# Redesigning a minibinder against a bacterial phosphatase-like domain

Our target is a bacterial beta-lactamase hydrolase-like protein phosphatase-like domain-containing protein.

Here is its sequence, which may cover just one domain: MIIRKLTPDLAVADQLTLDDLEAVKDAGYKAVVCNRPDEEGEPHAEAEAMAKKASLLGLEFRYLPVNGGNITDRDVEQHAAVLAEVPAPALTYCRSGTRCAKLWALAEAGKRDVTTLVETVDKAGLSIVDIAHRL

And here is our starting minibinder: SEQEEVEALMSPEERRLFQKVVRRLRKVERMAGTSGAEEMIRFLMKEFYKSREKFMTLLRLLIRELEGKIEELAQ

In silico complex, binder last:
């Protein structure tokens, strides 16, 4: 698990295990949002099991699967709405964290400069410059 | 063309990096069977007029991303 902070209230991460949720709670996160579809790629901890473990730990959990190859305006809108509802700080995760960072940046488009968004993600160790034209 | 007109305004270094990015965008599009290279090129030309410093930052990040993508697709 690699946690990559984007703002004081939001971080993104690669795929979490069930055991990682204990570390997420201990790090002070209040909510976890999964952007990776259960059926995507190699086997990984599925959303239902993650939600049950998060509930036992007192973490709010949301399942918002997004196709990283085709992030739609609706995906961005729904993701932003969920982040506004859940307690902060929140952690979002997918396979690598990149799709999560793209969702954040697309929601911030027009509110922050393109280069600021791209550099914020780059400094966190990910790359979203391939969608700079959408920001 | 519009691209040739914008390139004429660039310094030699700016033009060299921009042309490198353009070639790599088109190469990835061909290798992956995707679209979007021309849209990114138009976006970059607009950014050149807004801030040359930010334009160059975007080019450097794109080169790194695209070189990594080409390497991945070649495997």

However plausible they look, the structures and binding effects we discuss are computed, not measured.

## E39D and L62M

We begin with E39D and L62M, a pair predicted to be neutral. The binder's E39, on helix 3, rests against target H133, and the shorter aspartate gives up that contact. On helix 4, methionine meets target V129 just as leucine does. A few neighboring contacts come and go, but both conservative substitutions seem tolerated. We keep the starting design as the parent sequence, the one each new mutant is built on.

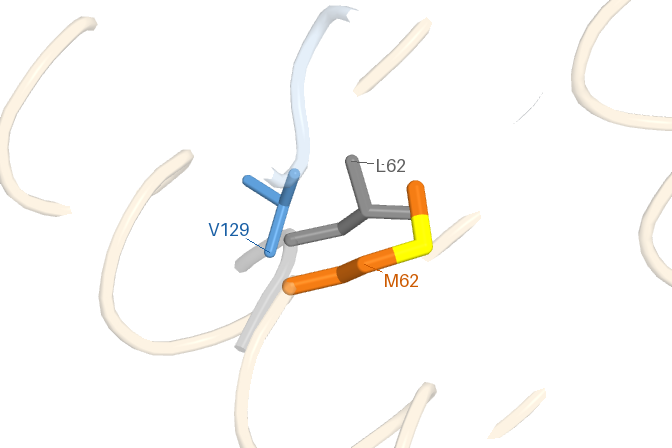
L62M beside target V129, with the old side chain in gray, the new one in orange and the target in blue. Only one of the repeated predictions is pictured each time, with dashes for its possible hydrogen bonds; the description keeps to bonds found in a majority of the models.

## S51D

Next comes S51D, and predicted affinity stays about where it is. Position 51 lies in a binder loop, where neither serine nor aspartate makes lasting contact with the target, so the added charge probably has little to act on. We leave the serine in place.

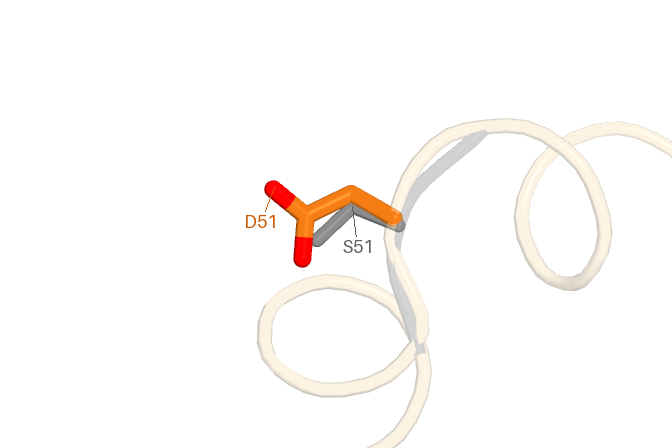
S51D, with no target residue near enough to be drawn.

## M40S

M40S is predicted to diminish binding sharply. In the parent sequence, this methionine reaches from helix 3 to lie against target D130 and H133. With serine, the binder cannot be placed reliably, so we have no new contacts to inspect. A small polar side chain presumably cannot cover the same surface. Methionine stays.

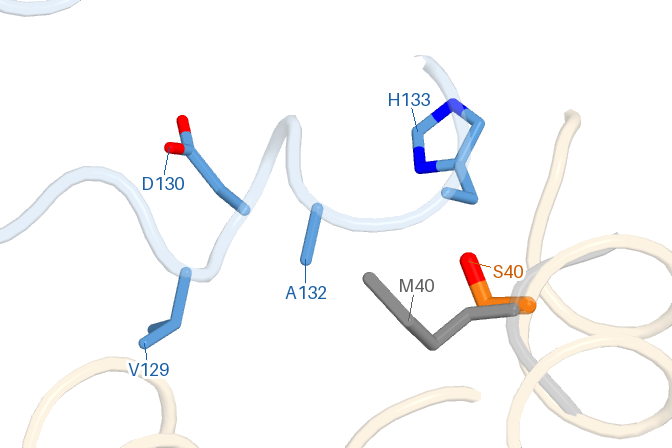
M40S with target V129, D130, A132 and H133.

## Y49K

With Y49K, predicted affinity rises. Yet neither tyrosine nor lysine at this helix 3 position touches the target consistently, so the contacts do not explain the gain. We carry K49 forward in a new parent sequence.

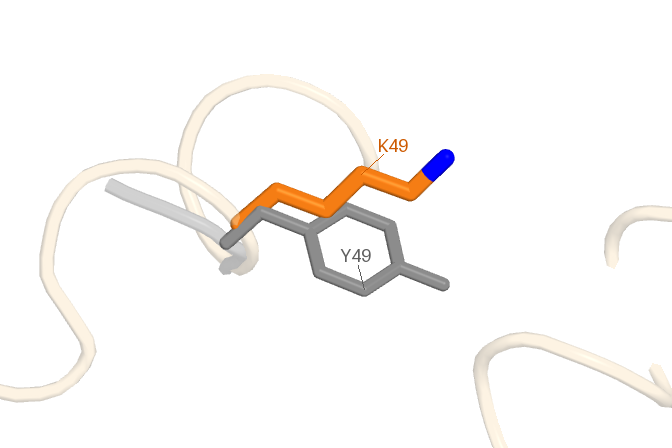
Y49K, with no target residue within drawing range.

## E65Y

Now take E65Y, which is predicted to boost binding greatly. The glutamate on helix 4 hydrogen-bonds to target S127 and touches target V129, but it also holds a negative charge near the target's D130. Tyrosine gives up the hydrogen bond and lies against both V129 and D130. Relieving the repulsion while supplying a broad ring is probably worth more than the lost bond. This mutant becomes the parent sequence.

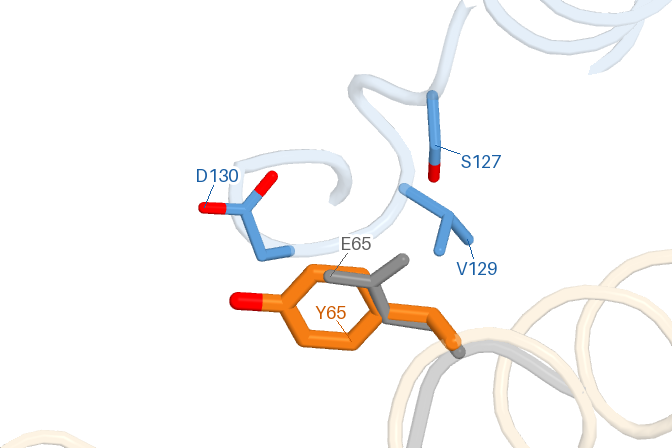
E65Y next to target S127, V129 and D130.

## M40W and K54Y

Together, M40W and K54Y are predicted to be deleterious. Tryptophan keeps the contact with target D130 but loses H133. On helix 4, tyrosine trades the lysine's salt bridge with target D113 for contacts with target V114 and T115. The binder's T57 gains a hydrogen bond to target E119, while its E39 and F43 let go of target H133 and V114, respectively. Either substitution could be responsible, and we keep neither.

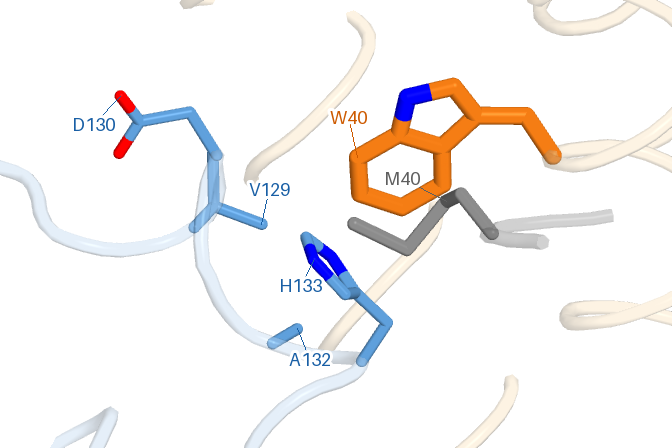
M40W among target V129, D130, A132 and H133.

## E47M and L61Y

The combination of E47M and L61Y is predicted to be beneficial. Position 47, on helix 3, only grazes target V114 with either side chain. On helix 4, tyrosine retains the leucine's contacts with target D122 and V129 and extends to V118. The binder's L58 also settles against target V114 and T115, although its T57 leaves target E119. The ring's wider coverage is a tempting explanation, but we cannot separate the two substitutions. Both enter the parent sequence.

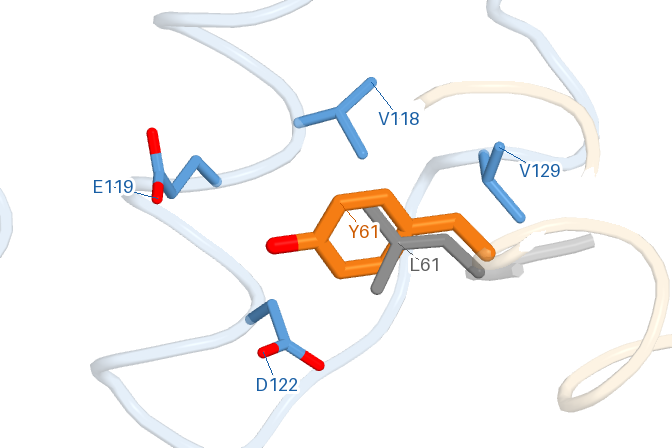
L61Y with target V118, E119, D122 and V129.

## Y65F

Y65F leaves predicted affinity essentially unchanged. Phenylalanine is tyrosine without the hydroxyl, and it lies against the same target residues, V129 and D130. That suggests the ring does the work here. We continue with tyrosine.

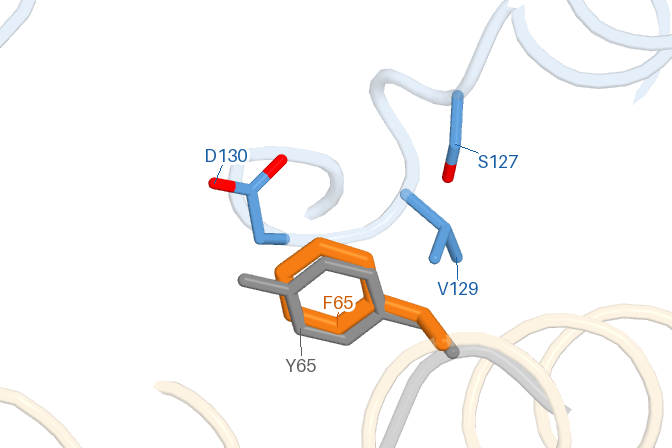
Y65F alongside target S127, V129 and D130.

## L62V

With L62V, predicted affinity falls steeply. Leucine sits against target V129, whereas valine hardly reaches it, and the binder's T57 also loses target T115. Valine is hydrophobic too, but it is shorter and branches close to the backbone, which suits a helix less well. Since methionine is tolerated in our first mutant, reach may be what matters. We retain leucine.

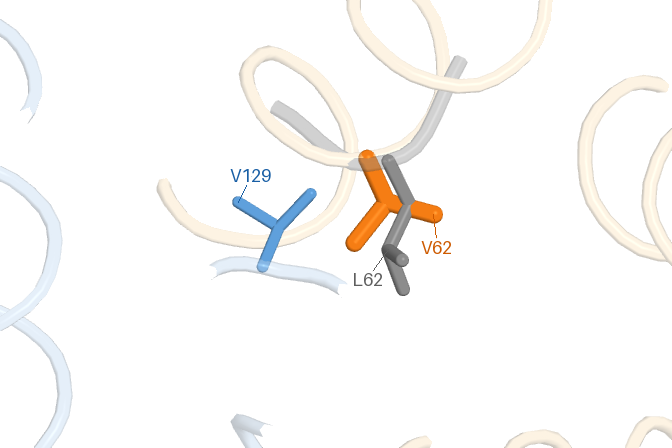
L62V opposite target V129.

## K27R and Y65E

Pairing K27R with Y65E is predicted to diminish binding. Position 27, on helix 2, has no persistent target contact as lysine or arginine. Glutamate at 65 recovers its hydrogen bond to target S127, but again brings like charge close to target D130. Given what E65Y does alone, this reversal is the likelier cause. The parent sequence stands.

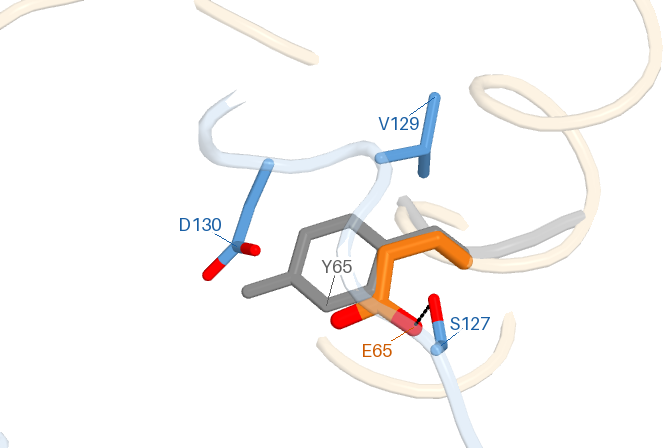
Y65E near target S127, V129 and D130.

## K54L and Y65R

The mutant carrying K54L and Y65R shows a large fall in predicted affinity. It has no dependable placement on the target, so we reason from what is removed: the lysine's salt bridge to target D113, and the ring against target V129 and D130. You might expect arginine to suit a nearby aspartate, but any such benefit fails to rescue this pair, and we set it aside.

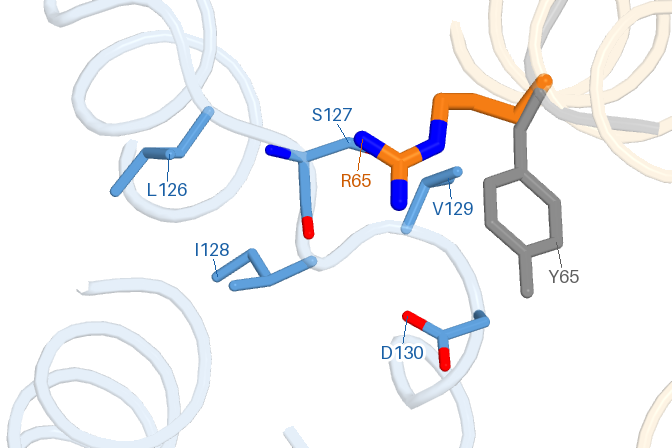
Y65R, with the mutant laid onto the parent sequence's pose, beside target L126 through D130.

## K54S and L58F

K54S with L58F is predicted to be strongly deleterious. Serine loses the salt bridge to target D113 and only brushes T115. Phenylalanine at 58 keeps target V114, leaves T115, and adds V118, V129 and A132, while the binder's T57 also comes away from target T115. The ring's new contacts apparently cannot make up for a loosened hold around D113 and T115. Neither substitution is adopted.

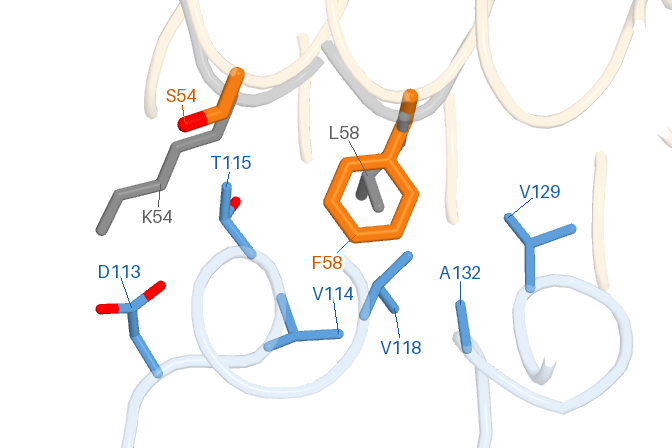
L58F and K54S with target D113, V114, T115, V118, V129 and A132.

## F43S and Y65N

When we combine F43S and Y65N, predicted affinity falls a long way. In the parent sequence, F43 on helix 3 nestles against target V114, A132 and H133. In the mutant, the binder shifts. Serine hydrogen-bonds to target H133 and the nearby backbone, asparagine hydrogen-bonds to target D122, and the salt bridge from binder K54 to target D113 disappears. Polar groups must shed water to make such bonds, which may be why they are poor compensation for two aromatic rings. We keep both rings.

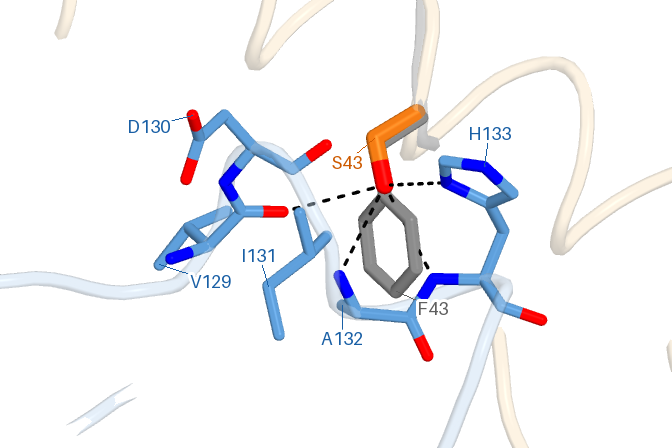
F43S, with the old binder laid onto the new pose, beside target V129 through H133.

## Y61W and Y65R

Y61W plus Y65R is predicted to diminish binding severely. The two tyrosines of the parent sequence share target V129 and between them cover target V118, D122 and D130. The mutant yields no trustworthy bound arrangement. Tryptophan may be too bulky, or arginine may be a poor neighbor for the valine. Both mutants containing Y65R fare badly, but neither isolates it. The tyrosines remain.

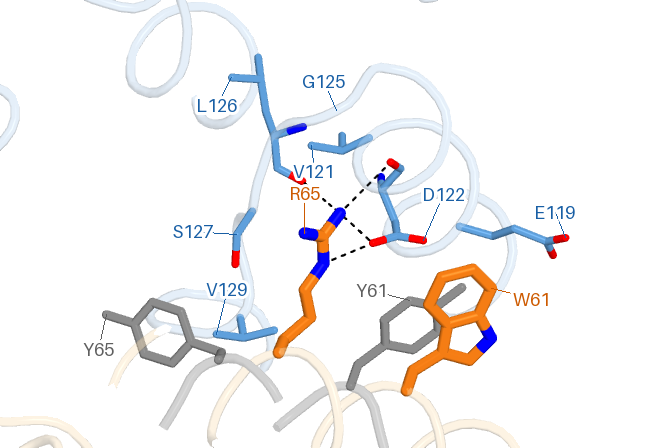
Y65R and Y61W with target residues including E119, D122, S127 and V129.

## L58H and L62N

For L58H with L62N, the prediction is a heavy loss of affinity. The binder's L58 normally meets target V114 and T115, and its L62 meets target V129. With both replaced, no reliable complex emerges. Polar side chains probably suit these valines poorly, though we cannot divide the loss between them. We hold on to the leucines.

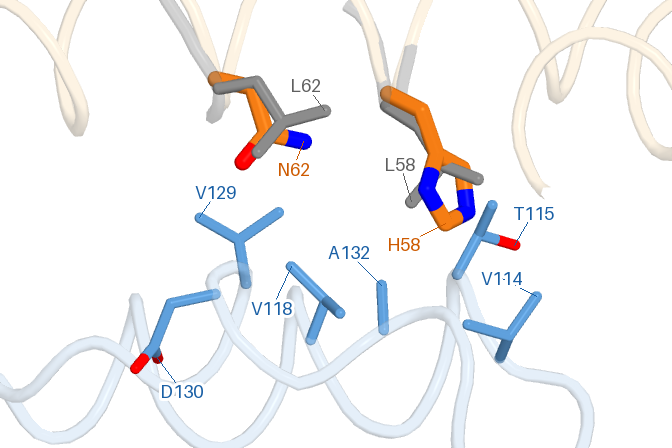
L58H and L62N, laid onto the parent sequence's pose, with target residues including V114, T115 and V129.

## Y61R

On its own, Y61R is predicted to be highly deleterious. Arginine forms salt bridges with target E119 and D122 and still touches V129, which sounds attractive. But the tyrosine's contact with target V118 is gone, and the binder's L58 loses target V114. We can infer that nonpolar coverage is worth more here than charge pairing by a flexible side chain. We stay with tyrosine.

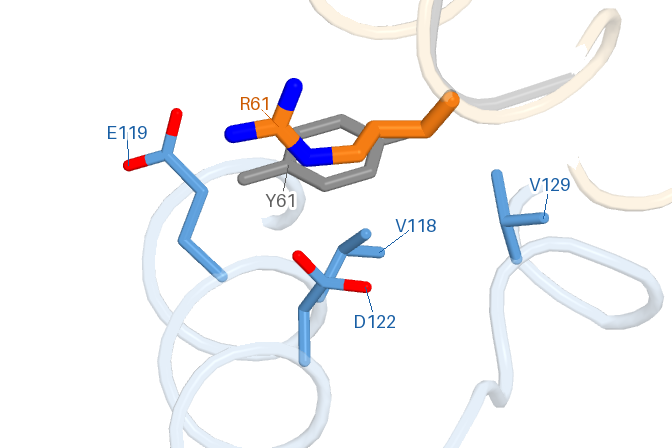
Y61R facing target V118, E119, D122 and V129.

## L62E

Predicted affinity falls with L62E. Glutamate still reaches target V129, so the likely cost is placing a charge against a nonpolar side chain. Notice that the loss is milder than with valine, which fits the idea that position 62 needs reach as well as hydrophobicity. Leucine offers both and is retained.

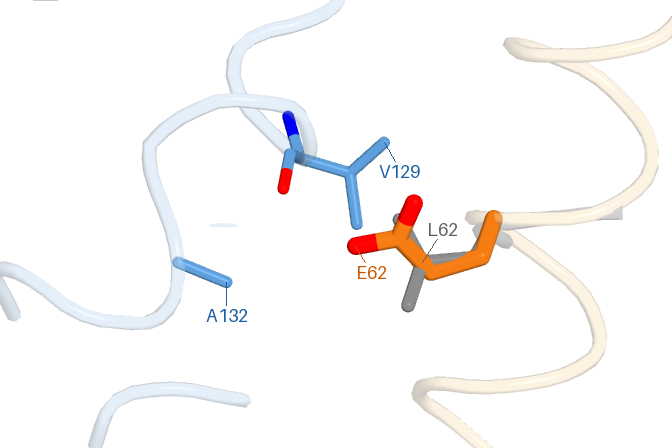
L62E beside target V129 and A132.

## F43A

F43A is predicted to diminish binding drastically. Alanine removes the ring that spans target V114, A132 and H133, and the binder's position becomes uncertain. This time position 43 changes alone, so we have direct support for the importance of its large side chain. Phenylalanine stays.

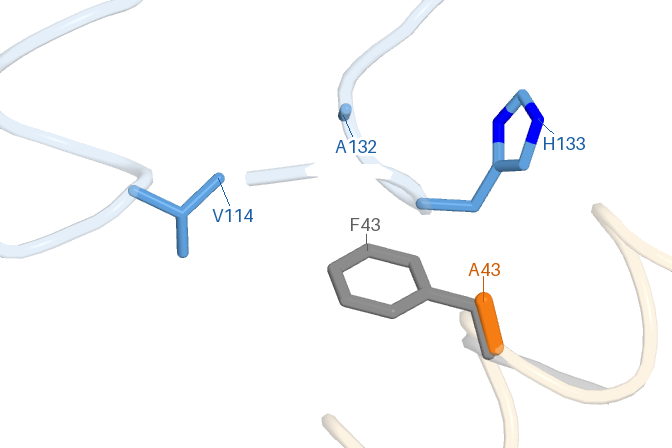
F43A, laid onto the parent sequence's pose, with target V114, A132 and H133.

## L58F

With L58F alone, predicted affinity falls sharply. Phenylalanine keeps target V114 and T115 and adds V118, V129 and A132. Meanwhile, the binder's K54 no longer nestles against target D113 and T115, and its T57 loses T115. The larger ring may wedge this part of helix 4 away from the target, which would also fit the earlier pairing with K54S. We keep leucine.

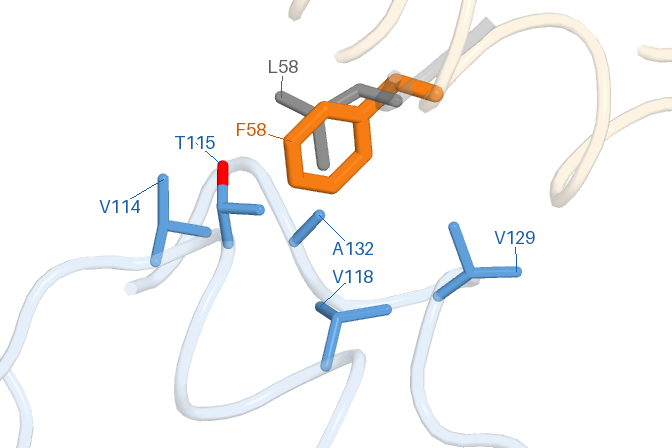
L58F amid target V114, T115, V118, V129 and A132.

## The design with E47M, Y49K, L61Y and E65Y

Our best design overall carries E47M, Y49K, L61Y and E65Y. Its predicted affinity is far above that of the start, and its interface is modelled with confidence.

Here is its sequence: SEQEEVEALMSPEERRLFQKVVRRLRKVERMAGTSGAEEMIRFLMKMFKKSREKFMTLLRYLIRYLEGKIEELAQ

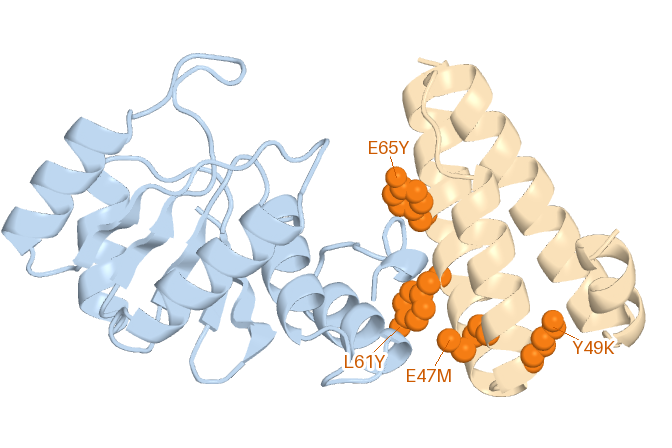
The whole final complex, with the target in pale blue, the binder in pale orange and side chains that differ from the start as orange spheres.

So what does this target want? The predictions favor a well-fitted nonpolar face on binder helices 3 and 4, covering target V114, V118, V129 and A132. On helix 3, that means methionine at 40, against target D130 and H133, and phenylalanine at 43. On helix 4, it means leucine at 58, tyrosine at 61, a leucine or perhaps methionine at 62 that reaches target V129, and an uncharged ring, tyrosine or phenylalanine, at 65.

Around that face, the favored design keeps salt bridges from binder K54 to target D113 and from binder R64 to target D122, although neither position is tested alone. Lysine at binder position 49 is favored too, for reasons the contacts do not reveal.

The predictions argue against shrinking binder positions 40, 43 or 62, enlarging 58 to phenylalanine, putting arginine at 61 or glutamate at 62, and holding a negative charge beside target D130. Across these mutants, they favor preserving the nonpolar fit over gaining hydrogen bonds or salt bridges at its expense.